# Designing a Nanobody Against a Leptotrichia Antitoxin

The target is the Xre-family antitoxin component of a toxin-antitoxin system from Leptotrichia, or possibly one domain of it.

Target sequence: MKSNKLKAKLREYDFNYRDFSKKIKSNVSSFNNKINGKIPFNSREIAKIKKILNLTNDEVVEIFINK

Its binding site spans helices and loops and is approached by a nanobody of 126 residues.

Starting binder: QVQLVESGGGLVQAGGSLRLSCAASGLTDDIDVMAWFRRAPGKEREFVAAIKLVSDKTYYADSVKGRFTISRDHAKNTVSLQMNSLRPEDTAVYYCAASPPVPLSKLRQPERYNYWGQGTRVTVSA

In silico complex, binder last:
Amino acid sequence: MKSNKLKAKLREYDFNYRDFSKKIKSNVSSFNNKINGKIPFNSREIAKIKKILNLTNDEVVEIFINK
Amino acid sequence: QVQLVESGGGLVQAGGSLRLSCAASGLTDDIDVMAWFRRAPGKEREFVAAIKLVSDKTYYADSVKGRFTISRDHAKNTVSLQMNSLRPEDTAVYYCAASPPVPLSKLRQPERYNYWGQGTRVTVSA
């Protein structure tokens, strides 16, 4: 997962991790591990992230699939 | 369906205060921001203030900073605009608007907002 690209998207929408974790229904501690690439986001979380940040299919592939 | 209803408009003397309210019903989980816009006679809609619904972070037009305060009541699903030190140039129809997440660079653009109220008139006399 490309952590810096996801973090840049969060900044574009003026989300901090606490606010964004609430939107995807994750606790802040788990979210910190996921956004830093320590553990993966699950498919339901990725779907929420795509919707909230208006990610294209290509952006989802770029952030979550491509190395 | 999302419905927004503004109230609290009226006639007030310059230097006075007025509090607008926006009652929201039918808000879906994806709504992230509510804002106030205004339209003066013969002019286009102008951004006034916005609030992010999760963080309560607020944003203001330079022309109203220090005079207007946007806030929300989480229990009642209402957003309010406290308008102090009113000037004749604040005379306008004030609209409540709501949207799913919007990039910060586009927060002030009325075309980015999906839902609109009917407006409430504010008249500030000299």

On the target, helices contribute E12, Y13, D19, K23 and I52 to the site, while loops contribute D14, F15, N16, K25 and N54. Numbering runs sequentially along each chain and follows no antibody scheme. All structures and binding outcomes here are computed rather than measured.

The binder uses all three complementarity-determining regions (CDRs). In CDR1, D32 pairs with target K23. In CDR2, K52 hydrogen-bonds to the backbone of target Y13, while K57 and Y59 engage target D14. In CDR3, P101 rests against target Y13, F15 and I52. Each mutant is built from and compared with the reference, the best design so far, which is initially the starting binder.

## 1. K52Y, Y59K, P101F and V102F

What these four edits produce is far weaker predicted binding. In the reference, binder K52 and Y59 hydrogen-bond to the target's Y13 backbone and to its D14, respectively. Binder P101 fits against a hydrophobic patch, and V102 only grazes target Y13. The mutant cannot be placed reliably on the target, so its contacts are unknown and no single edit can be blamed.

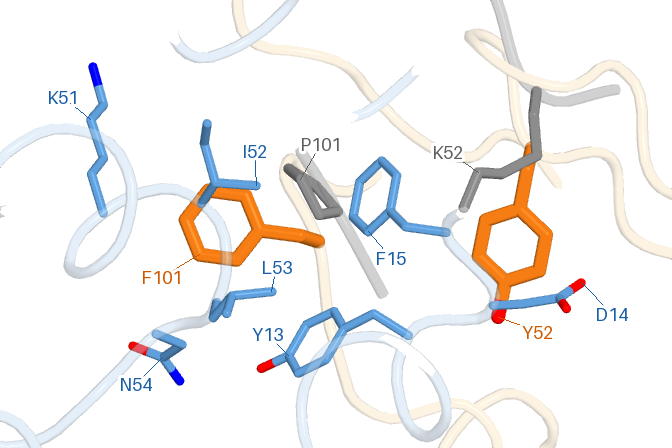
P101F and K52Y near target Y13, D14, F15 and I52, with old side chains in gray, new ones in orange and target residues in blue. Here and below, any dashes link polar atoms that lie close in one sampled model; only those that persist from model to model count as bonds in the text.

## 2. Y59F and P101L

Introducing Y59F and P101L into the binder decreases its predicted affinity. Phenylalanine keeps the ring of Y59 but lacks the hydroxyl needed to bond with target D14. Leucine remains hydrophobic but gives up the compact ring with which proline meets target Y13, F15 and I52. Either loss could matter, although the modelled complex is too uncertain to show which.

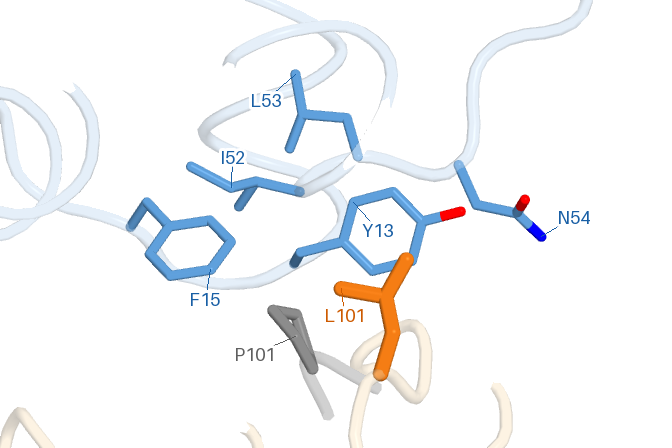
P101L beside target Y13, F15 and I52.

## 3. K52M, P101W, V102M and P103R

Note that these edits are expected to weaken the complex greatly. Methionine cannot donate the hydrogen bond that binder K52 gives the target backbone. The other edits rebuild the CDR3 stretch facing target Y13 and remove both P101 and P103. No dependable binding geometry emerges. Because proline restricts the backbone, the loop may have lost its shape as well as its fit.

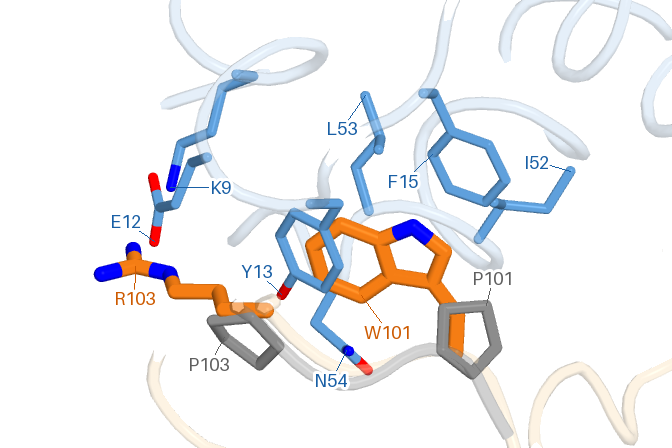
P101W and P103R near target E12, Y13, F15 and I52, with the mutant laid onto the reference pose.

## 4. D32E, S99V, V102I and N114D

This mutant is predicted to bind on par with the reference, which is retained. Binder E32 keeps the salt bridge to target K23 and the contact with F15, suggesting that a longer acid can serve here. Binder I102 skims target Y13 as valine does, and positions 99 and 114 make no lasting contact. Elsewhere, binder K52 gains a hydrogen bond to the backbone of target D14, while the backbone of binder I31 loses its bond to target K23.

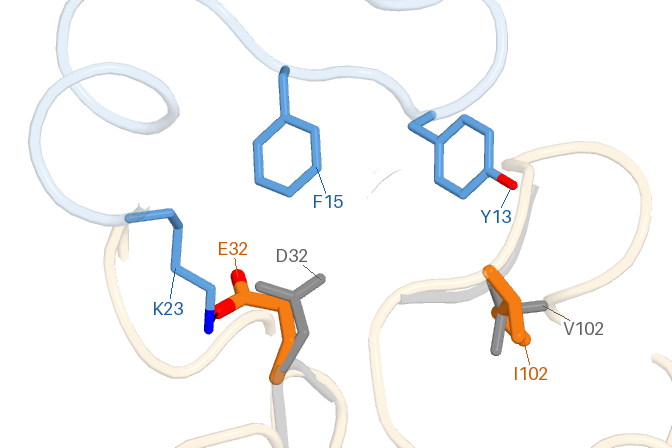
D32E and V102I with target Y13, F15 and K23.

## 5. K52F and P103K

K52F and P103K render the binder far less potent in predicted binding. The first removes the amine that bonds to the backbone of target Y13, and the second replaces a ring lying against that same residue with a flexible, charged chain. The mutant has no trustworthy placement, but disturbing both approaches to target Y13 is a plausible cause.

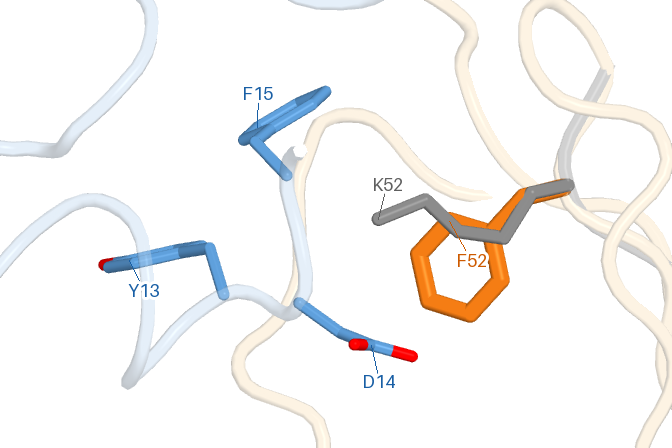
K52F near target Y13, D14 and F15, with the mutant superimposed on the reference pose.

## 6. D30N and V54A

What D30N and V54A produce is essentially unaltered predicted binding, and neither is kept. Binder V54 lies against target D19, K22 and K23, whereas the shorter alanine reaches only D19. Target K23 also loses a faint contact with binder position 30 and its hydrogen bond to the binder's I31 backbone. These contacts appear dispensable in this setting.

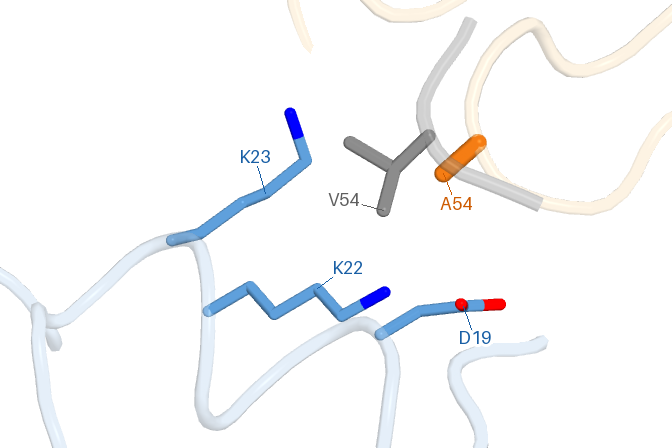
V54A opposite target D19, K22 and K23.

## 7. P101V and L104H

Introducing P101V and L104H sharply decreases the computed affinity. In the reference, binder L104 leans on target D14 and forms a main-chain hydrogen bond with the backbone of target E12. Histidine could in principle keep that bond, but only if the loop stays in place, and losing the nearby proline may prevent this. The new arrangement is too uncertain to confirm the idea.

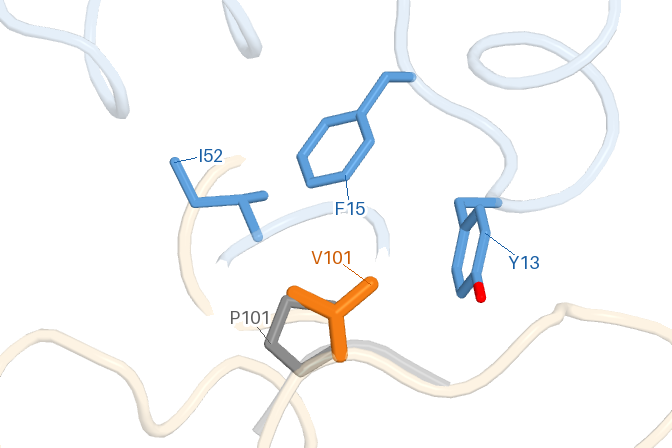
P101V with target Y13, F15 and I52.

## 8. S55T and Y59L

Note that S55T and Y59L are expected to weaken the complex. Binder T55 brushes target D19 much as serine does. Binder L59, however, loses the tyrosine's hydrogen bond to target D14 and finds no steady replacement. Target K23 also loses its links to binder I31 and D32, including the salt bridge. The loss of polar contacts across the site probably explains the decline.

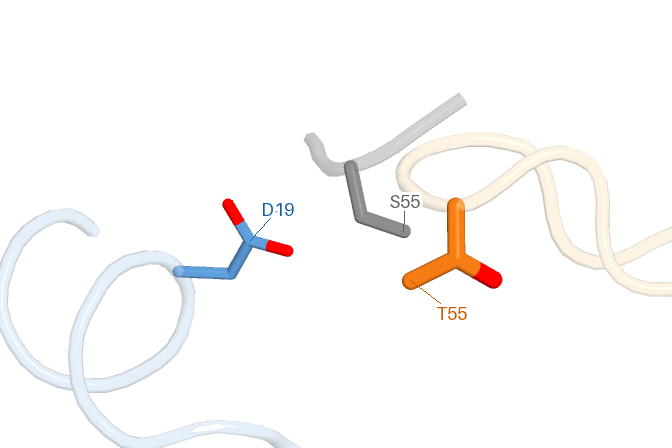
S55T beside target D19.

## 9. V54I and V102F

The mutant carrying V54I and V102F is predicted to bind more strongly than the reference. Isoleucine adds a carbon at binder position 54, which keeps its contact with target D19 and trades K22 and K23 for F15, an aromatic partner suited to a hydrophobic side chain. Binder F102 still only grazes target Y13.

Hydrogen bonds appear between binder K52 and the target's D14 backbone, and between the binder's P101 backbone and target N54, while CDR1 loosens its hold on target K23. The gain may reflect a small resettling of the interface. Both edits pass into the new reference.

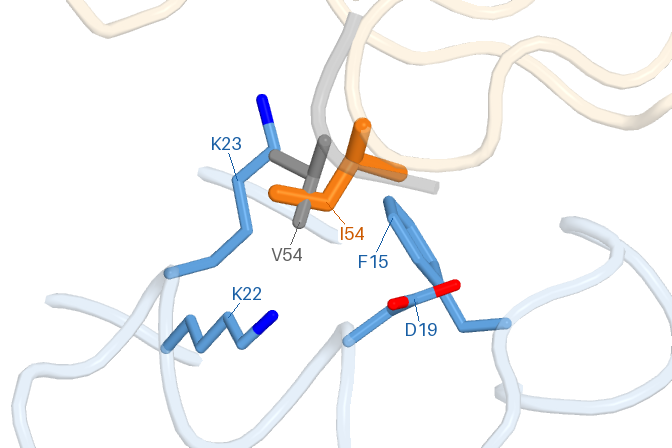
V54I among target F15, D19, K22 and K23.

## 10. F102I and R112Q

F102I and R112Q render the binder neither more nor less potent in modelled binding, so the reference stands. Binder position 102 remains at the fringe of target Y13, and position 112 has no steady partner before or after. The hydrogen bonds gained in mutant 9 disappear, while binder D32 settles back against target K23, perhaps in compensation.

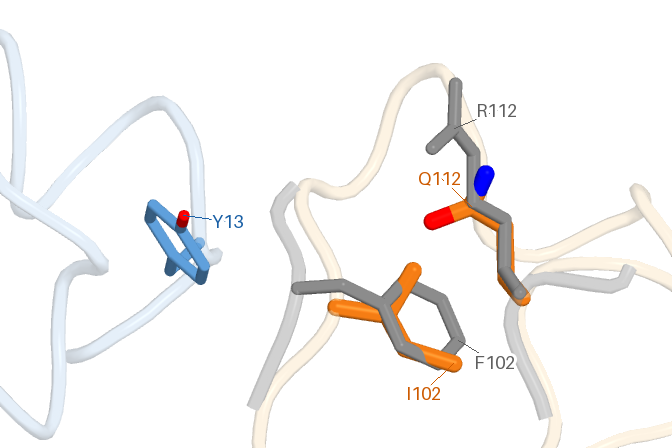
F102I and R112Q, shown with target Y13.

## 11. F102V and L104I

What F102V and L104I produce is about the same predicted binding, and the reference is unchanged. Binder I104 preserves the main-chain bond to target E12 and the contact with D14, and also reaches Y13. Binder I54 picks up target K23. Restoring valine at position 102, still marginal to target Y13, has no evident cost. This hints that V54I matters more in mutant 9, although the accompanying L104I prevents a clean test.

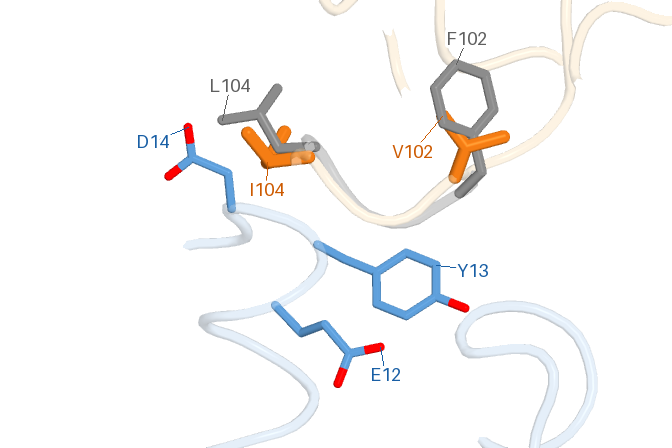
L104I and F102V along target E12, Y13 and D14.

## 12. D29S, I31V, K52A and L104G

Introducing these four edits greatly decreases predicted affinity and leaves the binder's position unresolved. Binder D29 and I31 have only glancing contact with target K23 in the reference, so the other edits are likelier causes. Alanine removes the bonds from K52 to the target backbone at Y13 and D14. Glycine removes the leucine side chain that covers target D14 and may also make CDR3 more flexible.

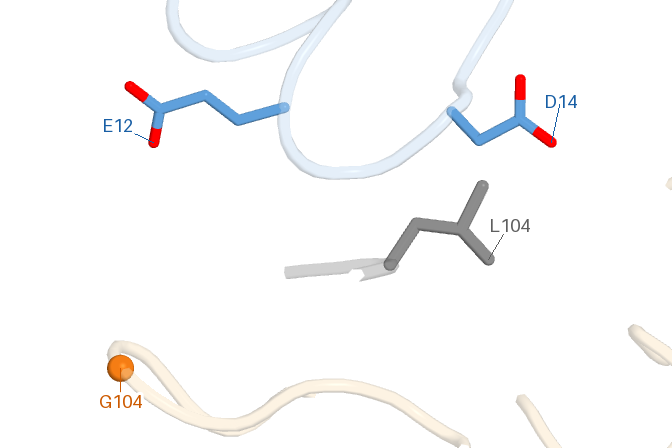
L104G near target E12 and D14, with the mutant laid onto the reference pose.

## 13. D30R, D32F, Y59M and P101G

Note that this combination is expected to weaken the complex severely. CDR1 loses two acids and gains an arginine near the positively charged target K23. Methionine lacks the hydroxyl that binder Y59 offers target D14, and glycine leaves no side chain for target Y13, F15 and I52. Each change is a plausible liability, but there is no reliable model of the complex to separate them.

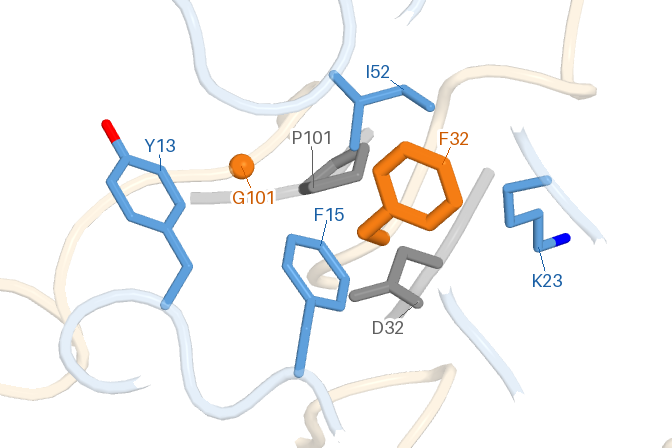
P101G and D32F with target Y13, F15, K23 and I52.

## 14. I31V and P101M

The mutant carrying I31V and P101M is predicted to bind far more weakly than the reference. I31V merely trims a binder residue at the edge of target K23, whereas P101M puts a long, flexible chain at the hydrophobic patch. The new contacts cannot be established, but the proline's central position makes its loss the likelier cause.

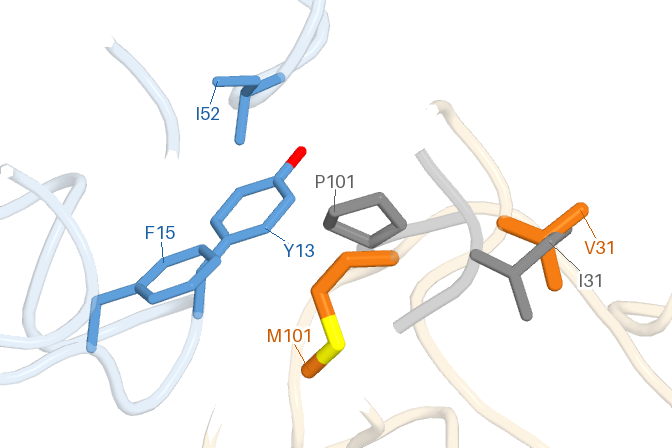
P101M and I31V, shown with target Y13, F15 and I52.

## 15. S55L and P101N

S55L and P101N render the binder less potent in predicted binding. The binder shifts, bringing its L55 against target F15, D19 and K23, and its I54 against target K23 and I52. Binder N101 retains its contacts with target Y13 and N54 and bonds to the backbone of target I52, but gives up proline's hydrophobic fit against F15 and I52.

Binder K52 also loses its bonds to the target backbone, and D32 leaves target F15. The new contacts apparently do not repay those displaced.

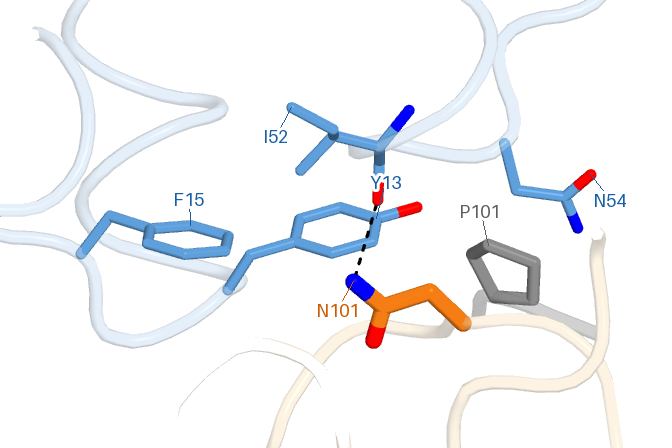
P101N near target Y13, F15, I52 and N54, with the reference binder laid onto the new pose.

## 16. S99V and F102I

What S99V and F102I produce is tighter predicted binding, and this mutant becomes the reference. The contacts do little to explain it. Binder position 99 still has no steady target partner, I102 only skims target Y13, and K52 exchanges its bond to the target's D14 backbone for contact with F15. Branched side chains may help shape CDR3, but V99 and I102 also occur in mutant 4 without a net gain, so any benefit seems to depend on context.

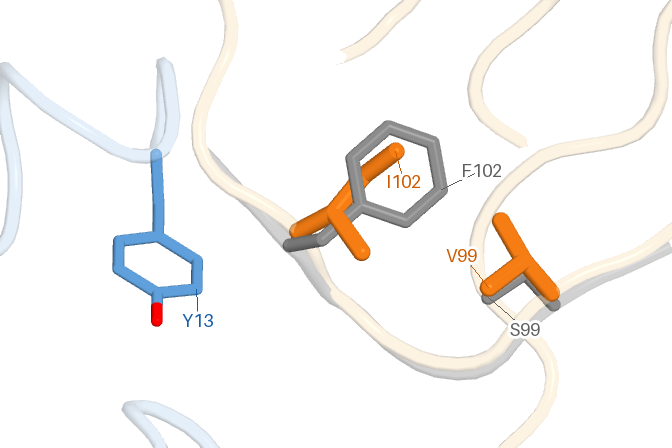
F102I and S99V, shown with target Y13.

## 17. D29E, V33I, S55N and N114D

Introducing these four edits increases predicted affinity, and all are kept. Where binder S55 scarcely reaches target D19, the longer asparagine lies against it and forms a hydrogen bond, as suits an amide facing an acid. Binder E29 lightly contacts target K25 as well as K23, while I33 and D114 make no persistent contact. Binder K52 moves its packing from target F15 to D14. The N55 bond is the most visible explanation, although no mutant isolates it.

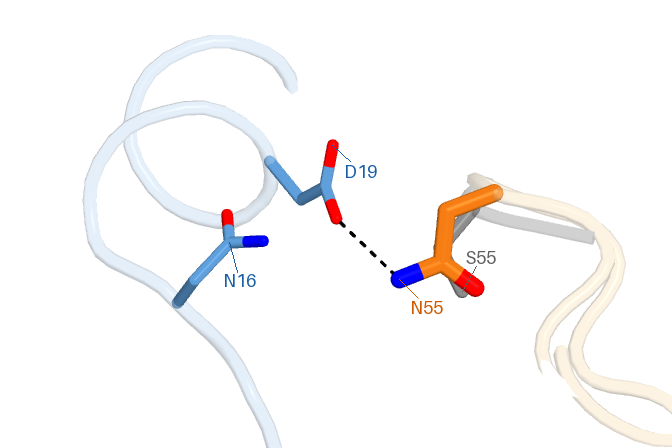
S55N beside target N16 and D19.

## The resulting design

Mutant 17 is the best design overall, with far stronger predicted binding than the starting binder and a confidently modelled interface. Relative to the start, it carries D29E, V33I, V54I, S55N, S99V, V102I and N114D.

Final sequence: QVQLVESGGGLVQAGGSLRLSCAASGLTEDIDIMAWFRRAPGKEREFVAAIKLINDKTYYADSVKGRFTISRDHAKNTVSLQMNSLRPEDTAVYYCAAVPPIPLSKLRQPERYDYWGQGTRVTVSA

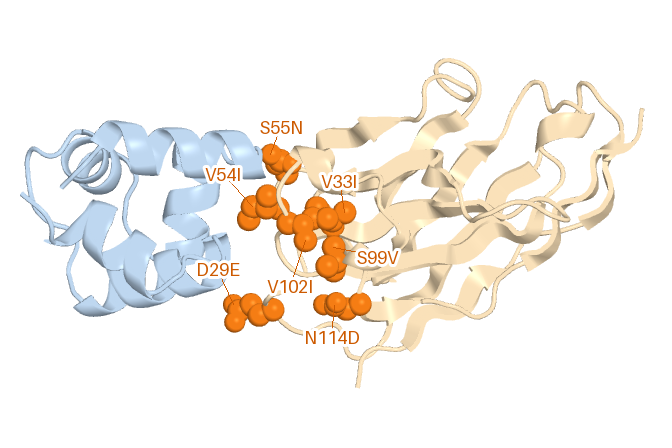
The final complex, with the target in pale blue, the binder in pale orange and side chains that differ from the start as orange spheres.

## What the target asks of a binder

The predictions favor a compact, rigid CDR3, with binder P101 against target Y13, F15 and I52, and P103 against Y13. Binder position 104 accepts leucine or isoleucine, either of which covers target D14 while the main chain bonds to E12.

Around this core they favor matched polar groups: binder K52 for the target's Y13 backbone, K57 and Y59 for target D14, an acid at position 32 for target K23, and asparagine at 55 for target D19. Isoleucine at binder position 54 accompanies every improvement, while the peripheral position 102 tolerates valine, isoleucine or phenylalanine.

The predictions argue against replacing binder K52, Y59, P101 or P103, and against histidine or glycine at 104. Every mutant with such a change fares worse, although each carries several edits, so individual costs remain inferences. The favored course is to preserve these anchors and make modest changes around them.